The target is an AbrB family transcriptional regulator from Bifidobacteriaceae, or possibly one domain of it.

Target sequence: MEAGGYPPGRAAYDGNPIVRAMAAGMPLPARMLRRLADDPDANVRLALARRPDLDAGLADDLSWDAEPMVRAAIAGRGDLDERVRARLSDDMDPLVLDALGLHDRATLARRLHPIRTEPKKGGLWR

Starting nanobody, numbered sequentially rather than by an antibody scheme: EVQLVESGGGLVQAGGSLRLSCVASGITSPSFFMAWYRQPPGNERDWVATIADGYTLYADSVKGRFTVSRDNAKNTLYLQMNSLEPEDTATYYCWDFYRNIWGQGTLVTVSS

Here is the predicted structure of the unmutated complex.
Amino acid sequence: MEAGGYPPGRAAYDGNPIVRAMAAGMPLPARMLRRLADDPDANVRLALARRPDLDAGLADDLSWDAEPMVRAAIAGRGDLDERVRARLSDDMDPLVLDALGLHDRATLARRLHPIRTEPKKGGLWR
Amino acid sequence: EVQLVESGGGLVQAGGSLRLSCVASGITSPSFFMAWYRQPPGNERDWVATIADGYTLYADSVKGRFTVSRDNAKNTLYLQMNSLEPEDTATYYCWDFYRNIWGQGTLVTVSS
């Protein structure tokens, strides 16, 4: 029963990031989607970045995300604004460059920055 | 390479049932987070149901009628659809969150 029993807005506020990430695909009010764009868990923001119907303003916001996988998800969208694409083409992270199809530059970026260490709470899900 | 292939769609009368399958191939481990979406004719792709770990969520329009489940040993995601209505007519797609891949879709047509 816990499944399907959640009001749409309540799932977006759940203490469990798995539930919040599931909610990121739901038809939610714009203010709740915007809140999910600021979620502390990168998996939740990644789920939002991959919505088929992601608002252009949210896509722009997520293109600045601290997590490279989130920026890469935005970079790989078929509906990406050209100004956002141009900005992301200057990204230093090979995941973002690969998502844009700039594979030679991604290879160079990996050689110039072979180690990227940052503390991650919870990590990205497989 | 990883591919998702949906099957089980078809023509069914209102009130009937169908079970859709989504088989993942080319993977070494089951996906944590998967969903079903549907695209009614001439419309946008709408979320239907998500399964992640032990959790499931459903769109209001399908609650109590549809059940998402999976068999990790077979790398297969299921959507059991009961009490079908003509508004359930759509192409149904499965989606893998982590890999960000979609299947090619399976058409469900519900006649009145």

All structures and binding effects described here are computed, and none has been measured.

## Round 1: position 98

Suppose the binder carries Tyr98 to Gly in CDR3. Would it be predicted to bind more poorly?

Result: Yes, far more poorly. Tyr98 rests against the target's Trp125 and Arg126, and its backbone hydrogen-bonds to target Arg50. The variant has no reliable pose, perhaps because glycine removes the ring and loosens the loop. The starting design remains the running best.

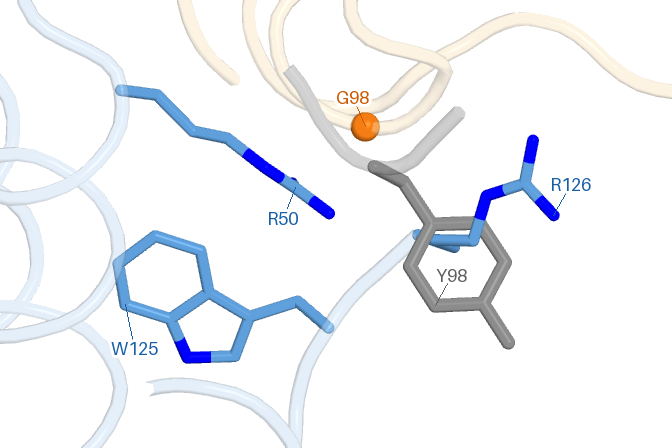
Tyr98 to Gly near Arg50, Trp125 and Arg126, with the old side chain gray, the new residue orange and target residues blue. Throughout, dashed lines are the polar contacts of just the one model drawn; the discussion ignores those that don't recur across predictions.

## Round 2: position 97

Would Phe97 to Thr, in CDR3, likely compromise the binder's hold?

Result: Yes, severely, according to the prediction. Phe97 lies against the target's helical Leu46 and Ala47, with a backbone hydrogen bond to Arg50. Small, polar threonine probably cannot cover this nonpolar patch, and no trustworthy pose emerges. Phe97 stays.

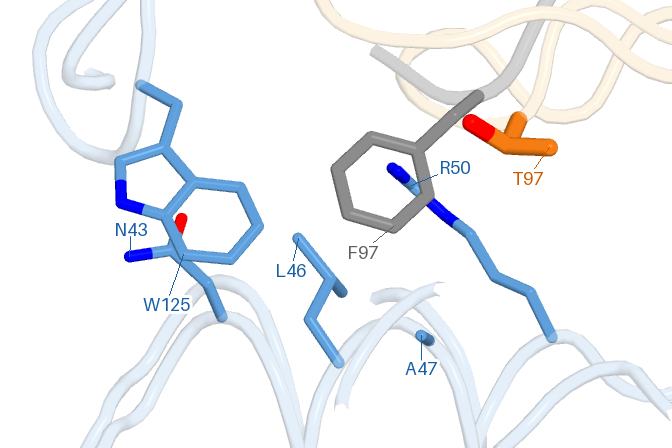
Phe97 to Thr, with target Asn43, Leu46, Ala47, Arg50 and Trp125.

## Round 3: position 56

Might the Thr56 to Asp variant, in CDR2, be expected to bind more poorly?

Result: Yes, poorer binding is expected. Thr56 only grazes the target's Ala3 and Met22, and the variant cannot be placed with confidence. Such light contacts do not explain the loss. Thr56 is kept.

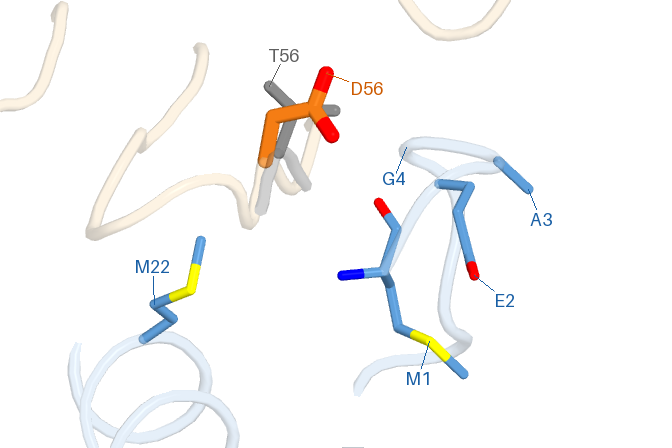
Thr56 to Asp, with target Met1, Glu2, Ala3, Gly4 and Met22.

## Round 4: position 55

Suppose Tyr55 to Phe is present in CDR2. Would predicted binding weaken?

Result: No, it stays about as good. Tyr55 hydrogen-bonds to the target's Asn16 and sits against Ile18, Val19 and Met22. Phenylalanine loses that bond but touches the same residues, suggesting the hydroxyl adds little. The running best keeps Tyr55.

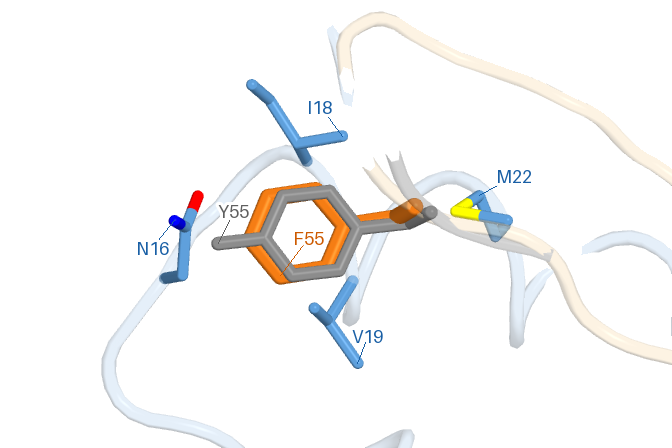
Tyr55 to Phe, with target Asn16, Ile18, Val19 and Met22.

## Round 5: position 33

Would Phe33 to Tyr, in CDR1, likely loosen the binder's hold?

Result: Yes, a looser hold is predicted. Tyrosine retains phenylalanine's contacts with target Ala21, Met22 and Trp125, and adds a hydrogen bond to the Ala21 backbone. That bond may not repay the cost of fitting a hydroxyl into a nonpolar site. The substitution is dropped.

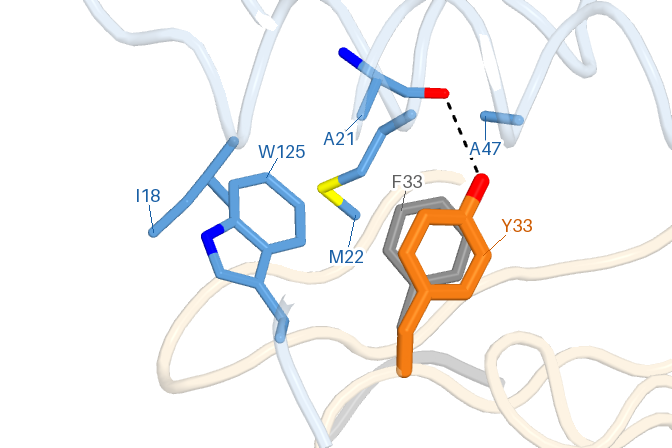
Phe33 to Tyr, with target Ile18, Ala21, Met22, Ala47 and Trp125.

## Round 6: position 33

Might the Phe33 to Met variant be expected to bind more poorly?

Result: No; it should bind better. Methionine keeps the contacts with target Ala21 and Met22 while giving up Trp125. A flexible, nonpolar chain may fit this helix better than either aromatic ring. The Met33 design becomes the running best.

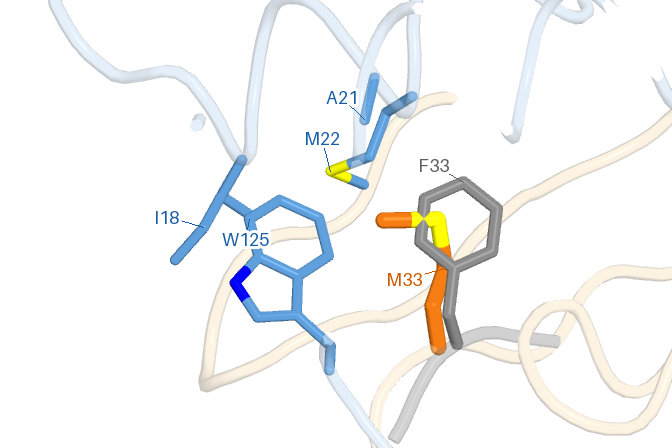
Phe33 to Met, with target Ile18, Ala21, Met22 and Trp125.

## Round 7: position 97

Suppose Phe97 to Thr is made alongside Met33. Would the binder be predicted to do worse?

Result: Yes, much worse. Here Phe97 touches the target's Ala47 and keeps its backbone bond to Arg50. Threonine again yields no dependable pose, so the ring seems needed with either residue at 33. Phe97 remains.

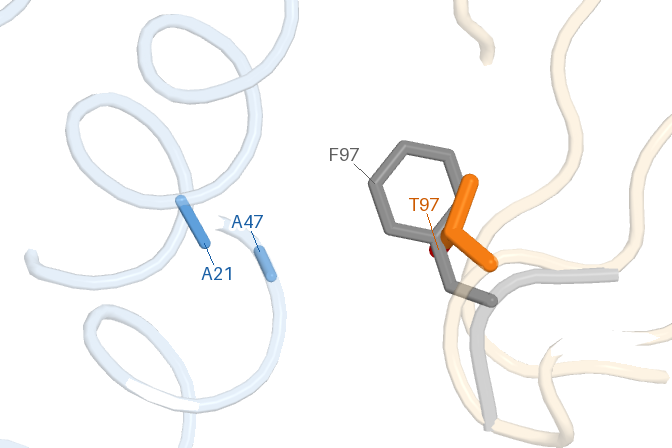
Phe97 to Thr near target Ala21 and Ala47, with the variant overlaid on the earlier design's pose.

## Round 8: position 100

Would Asn100 to Met, in CDR3, likely compromise the hold?

Result: Yes, the predicted loss is large. Asn100 lies against the target's Arg50, and the variant has no convincing placement. A short polar side chain may suit this charged neighbor better than a long nonpolar one. Asn100 stays.

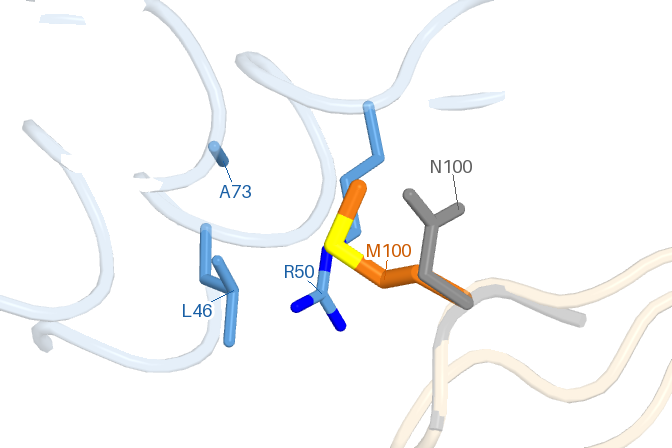
Asn100 to Met near target Leu46, Arg50 and Ala73, with the variant overlaid on the earlier design's pose.

## Round 9: position 53

Might the Asp53 to Ile variant, in CDR2, be expected to bind more poorly?

Result: Yes, it should bind far more poorly. Asp53 contacts the target's Ile18, seemingly a good partner for isoleucine, yet the variant's pose is uncertain. The contact offers no explanation, though aspartate may help shape the CDR2 turn. Asp53 is retained.

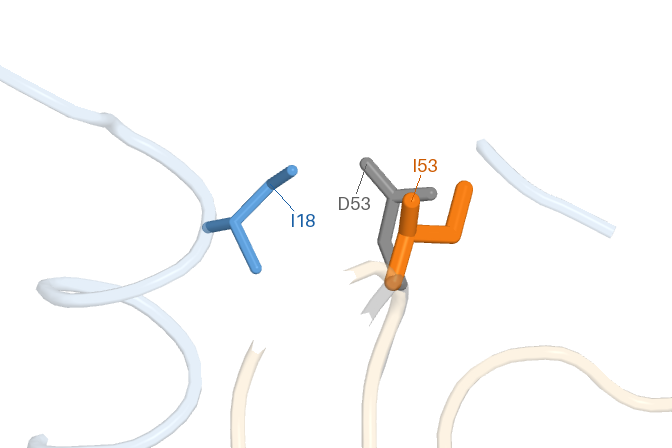
Asp53 to Ile near target Ile18, with the variant overlaid on the earlier design's pose.

## Round 10: position 57

Suppose Leu57 to Phe is present in CDR2. Would predicted binding suffer?

Result: Yes, greatly. Leu57 meets the target's Met1 and Met22, whereas phenylalanine meets Val19 and Met22. Binder Tyr98 also picks up target Met69. The larger ring may nudge the binder into a poorer fit. Leu57 stays.

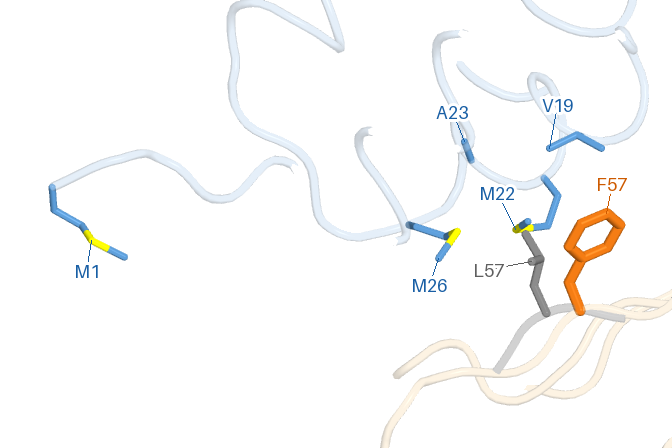
Leu57 to Phe, with target Met1, Val19, Met22, Ala23 and Met26.

## Round 11: position 97

Would Phe97 to Leu likely weaken the binder's hold?

Result: Yes, the modelled hold weakens sharply. Leucine preserves the contact with target Ala47 and the backbone bond to Arg50, and binder Tyr98 gains a hydrogen bond to the target's Asn43 backbone. These contacts do not account for the drop. Together with threonine, the outcome suggests a need for the aromatic ring itself. Phe97 is kept.

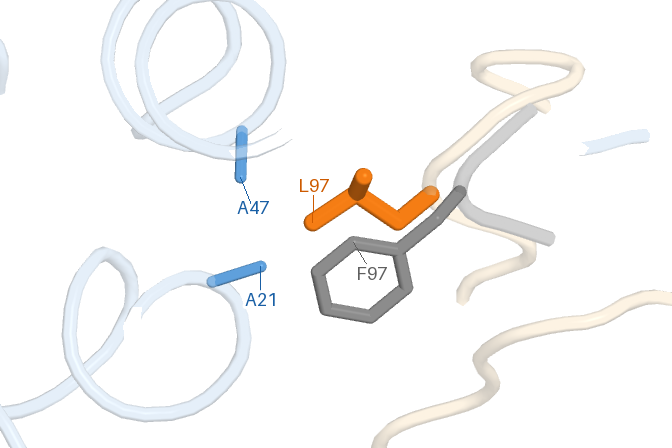
Phe97 to Leu, with target Ala21 and Ala47.

## Round 12: position 51

Might the Ile51 to Val variant, in CDR2, be expected to bind more poorly?

Result: No; predicted binding is similar. Both side chains merely brush the target's Met22, so shortening this one probably costs little. The running best keeps Ile51.

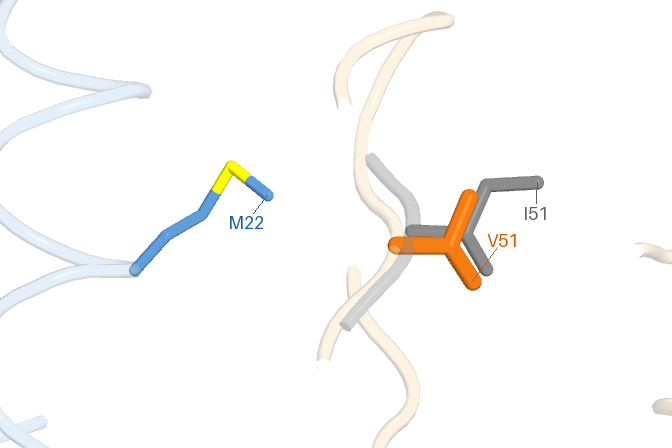
Ile51 to Val, with target Met22.

## Round 13: position 55

Suppose Tyr55 to Gly is present. Would the design be predicted to bind less well?

Result: Yes, by a wide margin. Tyr55 covers target Met1, Ile18, Val19 and Met22 and bonds to Asn16, while glycine makes no lasting contact. The binder shifts: its Asp53 leaves target Ile18, and its Tyr98 loses the Arg50 bond and the Trp125 contact. Since phenylalanine is tolerated, the ring appears to anchor CDR2. Tyr55 remains.

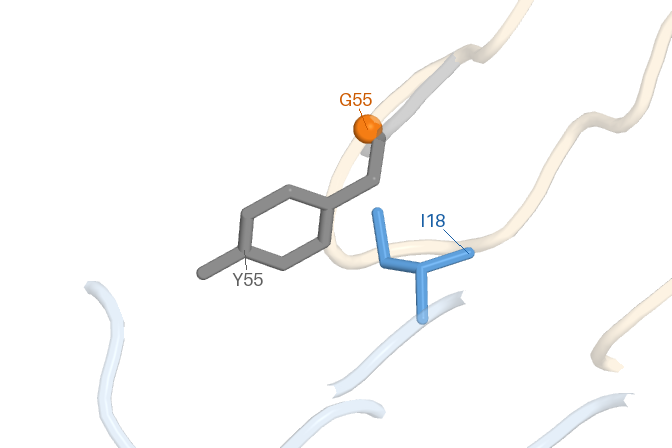
Tyr55 to Gly near target Ile18, with the old binder overlaid on the new pose.

## Round 14: position 32

Would Phe32 to Ser, in CDR1, likely compromise the hold?

Result: Yes, heavily in the prediction. Phe32 nestles against the target's Ile18 and Trp125, and its backbone hydrogen-bonds to that of Arg126. Serine is probably too small and polar to bridge those hydrophobic side chains, and no credible pose is found. Phe32 stays.

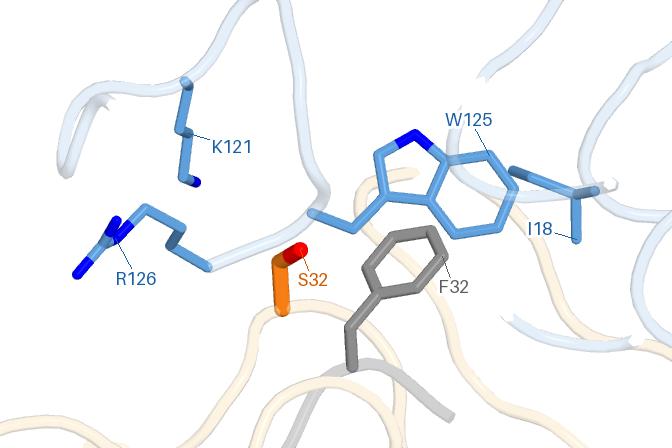
Phe32 to Ser, with target Ile18, Lys121, Trp125 and Arg126.

## Round 15: position 98

Might the Tyr98 to Asp variant be expected to bind more poorly?

Result: Yes, weaker binding is expected. Tyrosine's backbone bond to target Arg50 and its contacts with Trp125 and Arg126 give way to a faint touch on Arg50. Binder Phe32 also loses its bond to Arg126. As with glycine, the missing ring is a likely cause, and a negative charge near the arginines does not compensate. Tyr98 is kept.

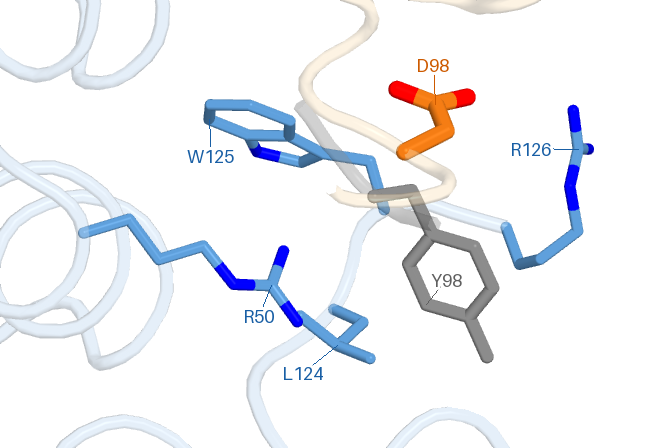
Tyr98 to Asp, with target Arg50, Leu124, Trp125 and Arg126.

## Round 16: position 54

Suppose Gly54 to Asp is present in CDR2. Would predicted binding decline?

Result: No, it improves. Neither residue is in steady contact with the target. Elsewhere, binder Leu57 gains target Met26, while binder Asp53 leaves Ile18 and Tyr98 loses its Arg50 bond and Trp125 contact. These changes do not clearly explain the gain, which may come indirectly from the shape of the loop. Asp54 joins the running best.

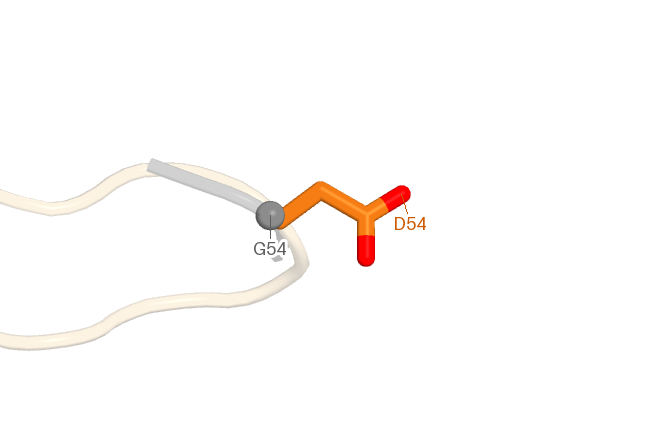
Gly54 to Asp, with no target residue close enough to be drawn.

## What this target wants

The best design overall combines Phe33 to Met with Gly54 to Asp. It is predicted to bind far better than the starting nanobody, with moderate confidence in the modelled interface.

Final sequence: EVQLVESGGGLVQAGGSLRLSCVASGITSPSFMMAWYRQPPGNERDWVATIADDYTLYADSVKGRFTVSRDNAKNTLYLQMNSLEPEDTATYYCWDFYRNIWGQGTLVTVSS

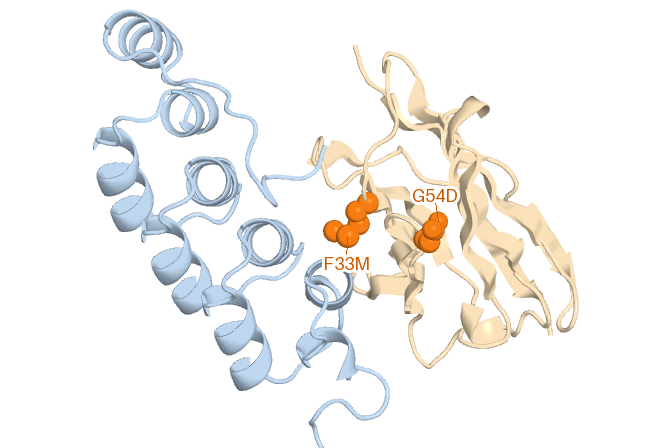
The final complex, with the target pale blue, the binder pale orange and the side chains that differ from the start as orange spheres.

The predictions favor nonpolar cover for the target helix bearing Ile18, Val19, Ala21 and Met22. On the binder, that means flexible methionine at 33, tyrosine or phenylalanine at 55, and leucine at 57. Phe32 links this patch to the target's Trp125 and Arg126.

In CDR3, they favor phenylalanine at 97 against target Leu46, Ala47 and Trp125, tyrosine at 98 against Arg126, and small, polar asparagine at 100 beside Arg50. In CDR2, aspartate is preferred at 53 and 54, although neither holds a steady target contact in the final model. Binder Tyr37, Trp47, Thr50, Ala52, Trp95 and Trp102 also meet the target, but their preferences are untested.

The predictions argue against removing the rings at 32, 55, 97 and 98, and against tyrosine at 33, isoleucine at 53, aspartate at 56, phenylalanine at 57 and methionine at 100. Here, a well-fitting side chain appears to be worth more than an extra hydrogen bond.